# Fitting a helical minibinder to an archaeal DNA-binding protein

The site on this archaeal DNA-binding protein posed a problem of mixed chemistry. Its helices and loops placed hydrophobic side chains among lysines, arginines, acids and small polar groups. A binder had to cover the greasy surface while compensating any polar groups it took away from water.

Target sequence: MKELNFLKKLKRKRVIDLVESSEEMKLSYLTKAENCLKSAKILFQSQLYENSTSEAYYCMYNSLLSLLFKIGIKSENHSASIILFGRLFEDKELLKILSWVKEERVDKQYYVETQQIVKVTKESCDEMIIKAEDFLLKMKLIISELNNEKISSARKDFNELVG

Starting minibinder, 77 residues: QENYTPEERDIAEFLEIIIDFFQDAKEDGEDLGEVAEDIRFVLEYFDSDVLEFARQFFADQGFEELADLAQEVLDSQ

Modelled complex:
């Protein structure tokens, strides 16, 4: 695993760091992720698609934080968390979902000279919920398969990345 | 900045760290080609709309080298 000097910078700034592995934090963030998905579905039924999309997003992000806390990695930045996930886990499907979610939440009006404002639609919101539910199920599986050996290996890999 | 969504604010904070990293490397006399490769690898985690945000952010801050790098990553997609 090749170290990245940029990740060393993130660690020096305390954006990412090793902390004690925590089942309590893992459970807390996993519960929050599940509640966000429930909220997204309720908001969808009420035709509140922008709010629903936001909750579906936080479902996925909170489940990622649950994984990181079980390993004992603190991250204060969403982009840093995604990069850490990509480097520590070889799950291209989940990484592609995270990249897609991040793109969908950026205001496209900001970067083009002439554009229509892209609004959250019922269809895009439904797709976000489907991806969030799939992401959460797959993340729960990854988390459930972590044992002390895998946690120690992931922590060693983190140290090699920040080196 | 105050007009950013929470995700855009998260991205902007991350890009500021890239700027600091690039500036520190220049001050330390590091090989800027190697530094650019580290930054390119990090930027490759972003899709096109985030990369367009990054390019504009770097340009607005006066970091044309970083804006060009973001454009290069965008063109490679």
């Amino acid at each position: 695993m090749k170290e990245l000097n940029f990740l060393k910078k993130l660690k020096r700034k305390r954006v990412i760091d090793l902390v004690e592995s925590s089942e309590e934090m893992k459970l807390s963030y996993l519960t929050k992720a599940e509640n966000c998905l429930k909220s997204a579905k309720i908001l969808f039924q009420s035709q509140l698609y922008e709010n629903s999309t936001s909750e579906a997003y936080y479902c996925m992000y909170n489940s990622l934080l649950s994984l990181l806390f079980k390993i004992g990695i603190k991250s204060e930045n969403h982009s840093a968390s995604i990069i850490l996930f990509g480097r520590l886990f070889e799950d291209k499907e989940l990484l592609k979902i995270l990249s897609w979610v991040k793109e969908e939440r950026v205001d496209k009006q900001y970067y083009v000279e002439t554009q229509q404002i892209v609004k959250v639609t019922k269809e895009s919101c439904d797709e976000m919920i489907i991806k969030a539910e799939d992401f959460l199920l797959k993340m729960k599986l990854i988390i459930s398969e972590l044992n002390n050996e895998k946690i120690s290996s992931a922590r060693k890999d983190f140290n090699e990345l920040v080196g | 900045q105050e007009n950013y969504t929470p995700e855009e604010r998260d991205i902007a904070e991350f890009l500021e760290i890239i700027i600091d990293f690039f500036q520190d490397a220049k001050e330390d006399g590091e090989d800027l080609g190697e530094v650019a490769e580290d930054i390119r690898f990090v930027l490759e985690y972003f899709d096109s709309d985030v990369l367009e945000f990054a390019r504009q952010f770097f340009a607005d801050q006066g970091f044309e080298e970083l804006a060009d790098l973001a454009q290069e990553v965008l063109d490679s997609q």

All structures and effects on binding described here were computed, not measured. Each mutant was built on and compared with the baseline, the best design up to that point. Mutated positions always belong to the binder.

## D to F at position 60

Introduced into the starting design, D to F at position 60 produced essentially no change in predicted binding. Neither the aspartate nor the phenylalanine made a lasting contact with the target from this part of helix 3, which probably explained why such different side chains were interchangeable. The baseline kept D60.

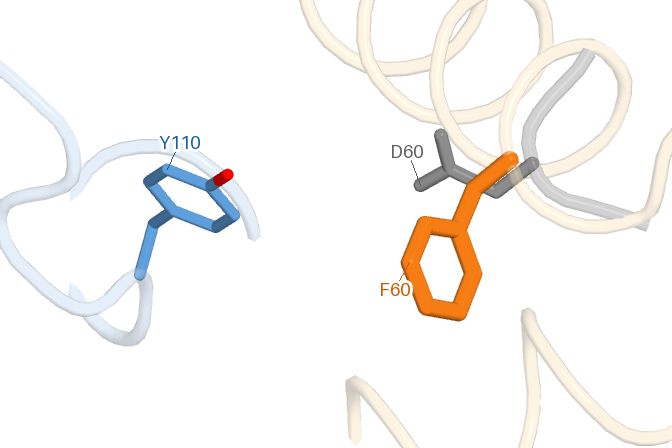
D to F at position 60, with the old side chain in gray, the new one in orange and target Y110 in blue. These views use one predicted model apiece and draw its polar contacts as dashes; the discussion ignores those that don't recur across predictions.

## E to R at position 7

With E to R at position 7, the predicted binding outlook was much worse. From helix 1, the glutamate had hydrogen-bonded to target Y57 and H78, lain against K102 and R105, and formed a salt bridge with K102. The arginine only grazed target Y57 and I82. Binder D10 also lost its salt bridge to K102, and binder E8 its hydrogen bond to the target D107 backbone. A positive charge presumably suited this basic patch poorly, and E7 stayed.

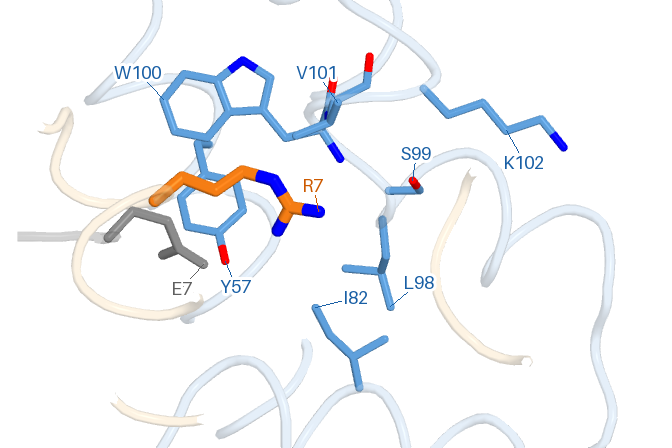
E to R at position 7, with target residues including Y57, I82 and K102.

## I to E at position 11 and F to D at position 14

Predicted affinity fell sharply after I to E at position 11 and F to D at position 14. On helix 1, I11 had rested against target K102, while F14 had reached F6, L10, N77, S79, A80 and I83. The mutant could not be placed reliably on the target, so there were no new contacts to read. Burying carboxylates in place of hydrophobic groups was probably costly, though neither mutation could be blamed alone. Both were dropped.

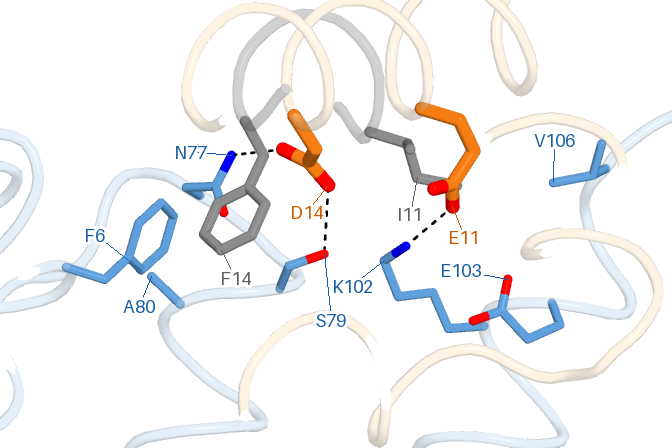
I to E at position 11 and F to D at position 14, with target residues including F6, S79 and K102.

## F to L at position 14 and I to Y at position 17

Introducing F to L at position 14 with I to Y at position 17 increased predicted affinity. The leucine kept only target F6 and S79 from the phenylalanine's partners. A turn along helix 1, the tyrosine preserved the isoleucine's contacts with target F6, L10 and K13 and added V15. Binder E13 gained a hydrogen bond to target N77, and binder D38 one to the target N5 backbone, while binder E7 lost its bond to H78.

Shifting aromatic bulk along the helix may have seated it better, but the two contributions were not separated. This mutant became the baseline.

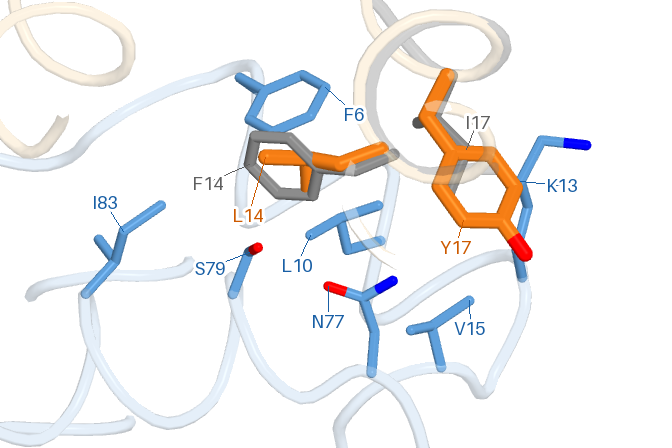
F to L at position 14 and I to Y at position 17, with target residues including F6, L10, K13, V15 and S79.

## D to L at position 10

In short, D to L at position 10 meant far weaker predicted binding. This helix 1 aspartate had hydrogen-bonded to target N77 and S79 and to the backbone of H78 and S79, and had paired with the charge of K102. Leucine has a similar branched shape, but its side chain can make none of those bonds. No dependable binding arrangement emerged, and D10 stayed.

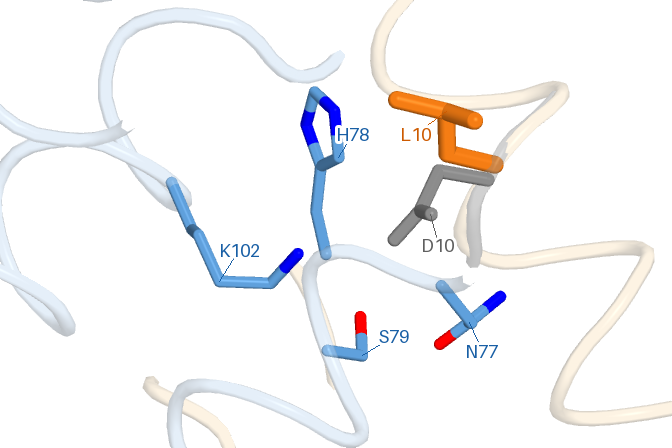
D to L at position 10, laid onto the earlier design's pose, with target N77, H78, S79 and K102.

## I to W at position 11

There was reason to expect much weaker binding from I to W at position 11. The tryptophan kept the contact with target K102 and added V106, but its neighbors changed. Binder E7 lost its hydrogen bond to target Y57 and switched its salt bridge from K102 to R105, and binder T5 lost its bond to the R105 backbone. The large ring seemed to disturb the nearby polar network, so its extra packing did not pay. The baseline kept I11.

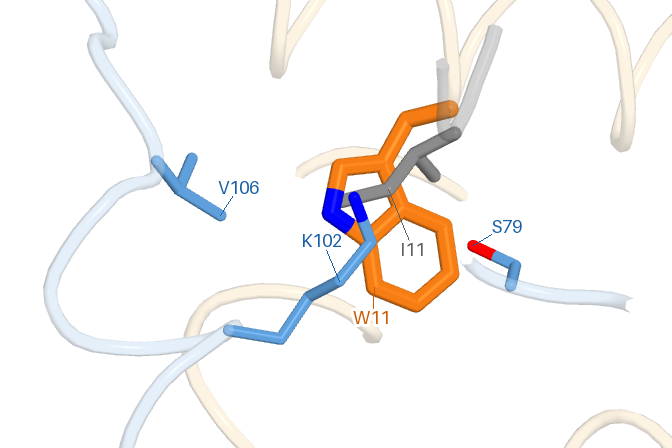
I to W at position 11, with target S79, K102 and V106.

## D to E at position 10 and F to T at position 21

Made together in the baseline, D to E at position 10 and F to T at position 21 produced a large predicted loss of binding. D10 had bonded to the target's N77 to S79 segment, and F21, farther along helix 1, had covered target N5, F6 and K9. The mutant's placement was too uncertain to interpret. The longer acid, the missing ring or both could have been responsible, and neither mutation was kept.

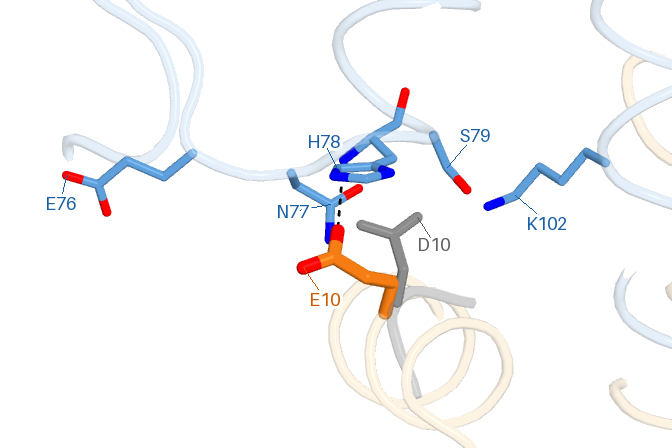
D to E at position 10, with target E76, N77, H78, S79 and K102.

## F to W at position 41 and Y to F at position 45

The computed binding outlook for F to W at position 41 with Y to F at position 45 was negative. Both sat on helix 2. The tryptophan met target L4 and R87 as the phenylalanine had, whereas F45 held target I83 and L95 but lost the tyrosine's contact with R87. That hinted at a role for the hydroxyl, although a cost from the larger ring at 41 could not be excluded. The baseline stood.

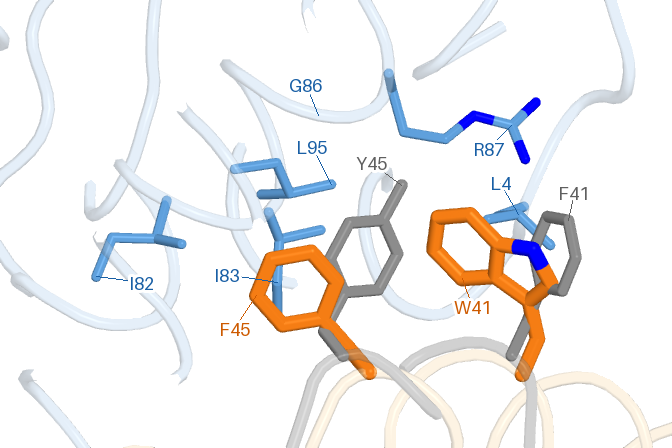
F to W at position 41 and Y to F at position 45, with target residues including L4, I83, R87 and L95.

## F to L at position 53

Modelled affinity was about the same after F to L at position 53. On helix 3, the phenylalanine had touched target V106 and Y110, and the leucine reached only Y110. Binder T5 also lost its bond to the target R105 backbone. Those contacts apparently mattered little here, but with no gain the baseline kept F53.

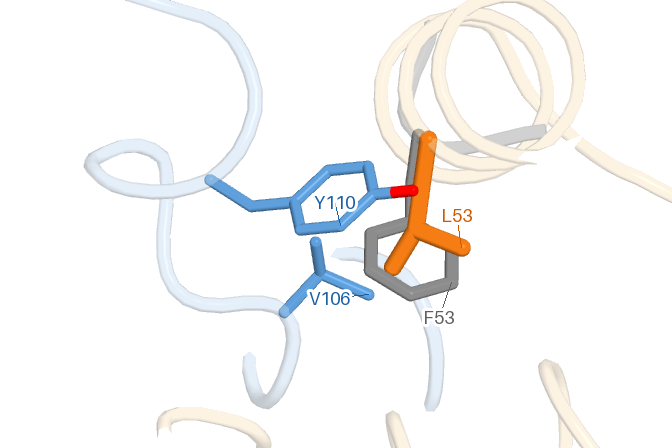
F to L at position 53, with target V106 and Y110.

## D to E at position 10 and D to Y at position 24

Introducing D to E at position 10 with D to Y at position 24 greatly decreased predicted affinity. The tyrosine removed the helix 1 charge that had paired with target K9, and no trustworthy complex was obtained. Since both mutants carrying E10 had fared badly, I suspected that the extra methylene pushed the carboxylate out of register with target N77, H78 and S79, though neither tested it alone. Both mutations were discarded.

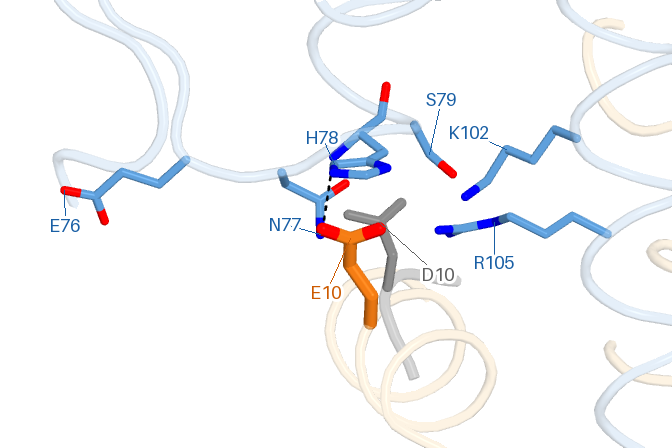
D to E at position 10, with target residues including N77, H78, S79, K102 and R105.

## E to Q at position 7 and S to D at position 48

Put briefly, E to Q at position 7 with S to D at position 48 gave much worse predicted binding. The glutamine merely leaned on target Y57, without the glutamate's hydrogen bond to it or its contacts with K102 and R105. On helix 3, S48 had hydrogen-bonded to target E103, while the aspartate found no stable partner. Binder T5 and E8 also lost their bonds to the target backbone.

Removing an acid beside a lysine and adding one near a glutamate could each have hurt. Neither was carried forward.

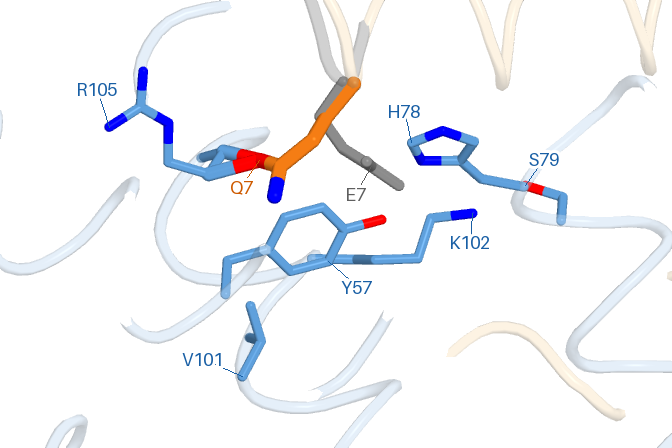
E to Q at position 7, with target residues including Y57, K102 and R105.

## D to I at position 10

D to I at position 10 was expected to make binding far weaker. Like leucine, isoleucine offered nothing to replace the carboxylate's bonds with target N77, H78, S79 and K102, and again the binder had no convincing position on the target. The two single mutants together suggested that this polar anchor was central to the interface. D10 remained.

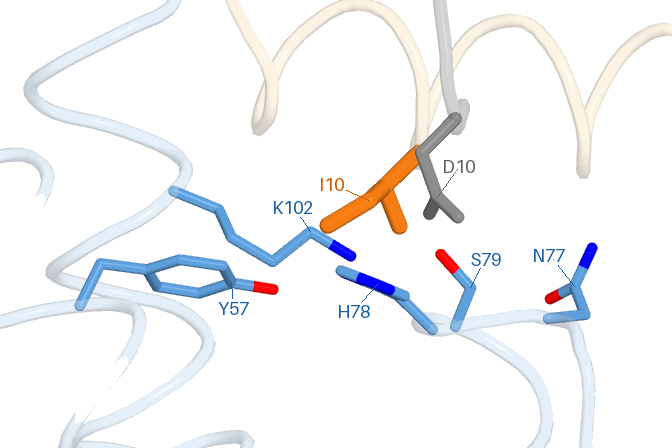
D to I at position 10, with target Y57, N77, H78, S79 and K102.

## E to D at position 8 and V to Y at position 50

Placed in the baseline, E to D at position 8 and V to Y at position 50 produced a loss in predicted binding. The shorter acid on helix 1 kept its bond to the target D107 backbone but no longer reached V106, which binder I11 now touched. On helix 3, the tyrosine met target K102 as the valine had. Binder E7 lost its Y57 hydrogen bond and its packing against K102, and binder T5 its backbone partner at R105. Crowding around K102 or a shift in helix 1 might have been the cause, and the pair was dropped.

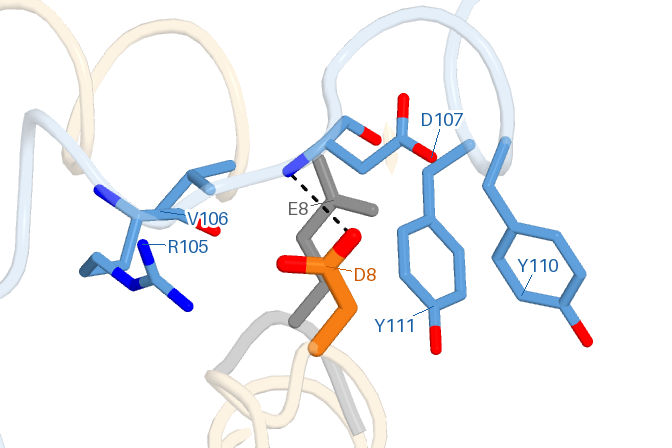
E to D at position 8, with target residues including R105, V106 and D107.

## D to G at position 47

For D to G at position 47, the predicted binding outlook was positive. In the loop before helix 3, the aspartate had pressed against target E103, bringing like charges together. The glycine hydrogen-bonded to E103 through its backbone, and the backbone of binder V50 did so too. Removing the side chain probably relieved repulsion and let the target carboxylate approach the start of the helix, where free amide groups commonly welcome an acid. G47 joined L14 and Y17 in the baseline.

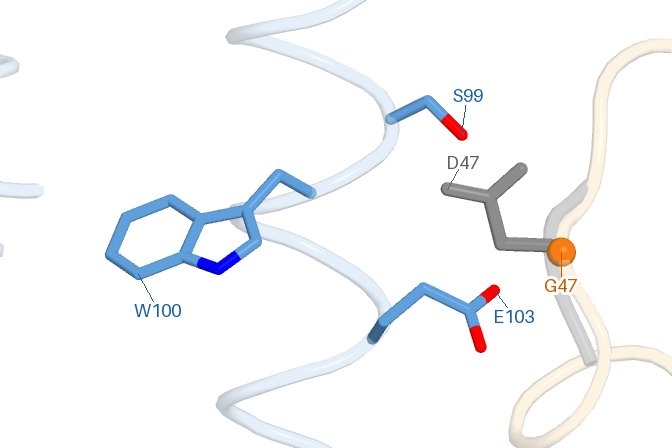
D to G at position 47, with target S99, W100 and E103.

## V to S at position 50

Computed affinity was reduced after V to S at position 50. The serine kept the backbone bond to target E103 and added one from its hydroxyl, but gave up the valine's packing against K102 and E103. Binder E8, I11 and L14 also lost contact with target V106, K102 and S79, respectively. The new hydrogen bond apparently could not compensate for the looser fit, and V50 stayed.

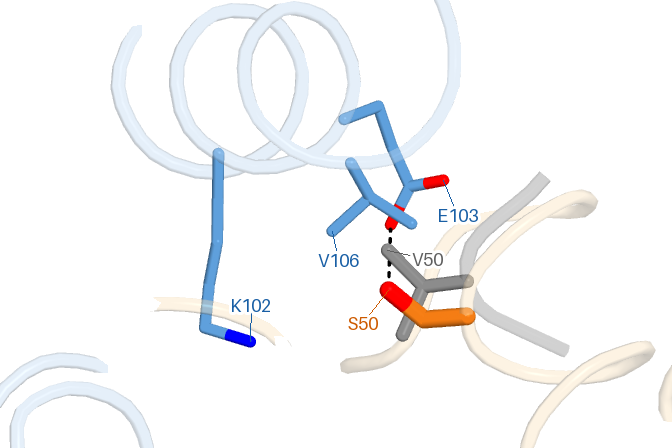
V to S at position 50, with target K102, E103 and V106.

## Y to L at position 45

Introducing Y to L at position 45 decreased predicted affinity. The tyrosine had spanned target I83, R87 and L95, of which the leucine retained only I83, and binder F46 slipped away from target S79. A new bond from the L45 backbone to target S99 and a contact between binder L14 and target I83 did not make up the difference. As with F45, the R87 contact vanished, suggesting that tyrosine's full reach mattered. The mutation was not kept.

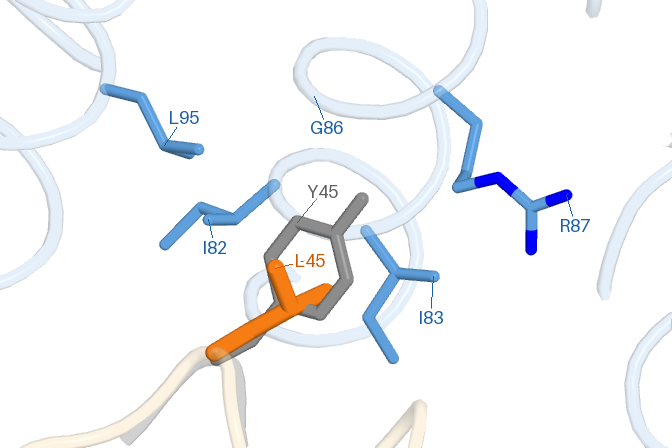
Y to L at position 45, with target residues including I83, R87 and L95.

## The final design and what the target asks of a binder

The best design carried F to L at position 14, I to Y at position 17 and D to G at position 47. Its interface was modelled with confidence, and it was predicted to bind far better than the start.

Final sequence: QENYTPEERDIAELLEYIIDFFQDAKEDGEDLGEVAEDIRFVLEYFGSDVLEFARQFFADQGFEELADLAQEVLDSQ

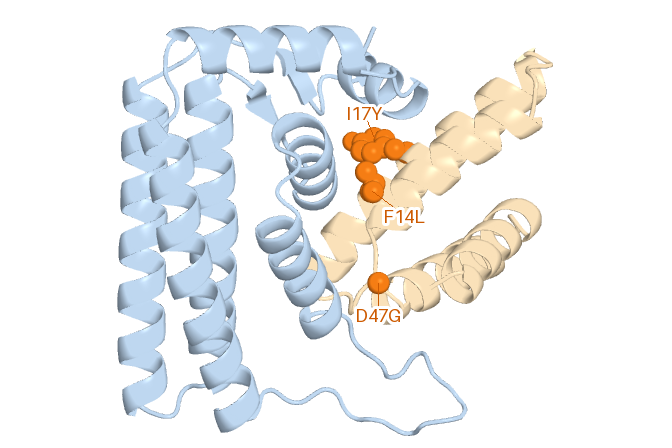
The whole final complex, with the target in pale blue, the binder in pale orange and the side chains that differ from the start as orange spheres.

Above all, the predictions favored acidic anchors on helix 1: aspartate at position 10 for target N77, H78, S79 and K102, and glutamate at 7 beside target Y57, K102 and R105. Around target K102 they favored compact hydrophobic side chains, isoleucine at 11 and valine at 50. Leucine at 14 and tyrosine at 17, as a pair, suited the patch around target F6, and tyrosine at 45 suited target I83, R87 and L95. Facing target E103, they preferred glycine at 47, with its accessible backbone.

They argued against hydrophobic replacements at 10, and probably a longer acid there, as well as a positive charge at 7, tryptophan at 11, serine at 50, a shorter side chain at 45 and an acid at 47. The changes tried at 53 and 60 made little predicted difference. An added contact was a poor bargain when it came with the loss of bonds or packing around target K102.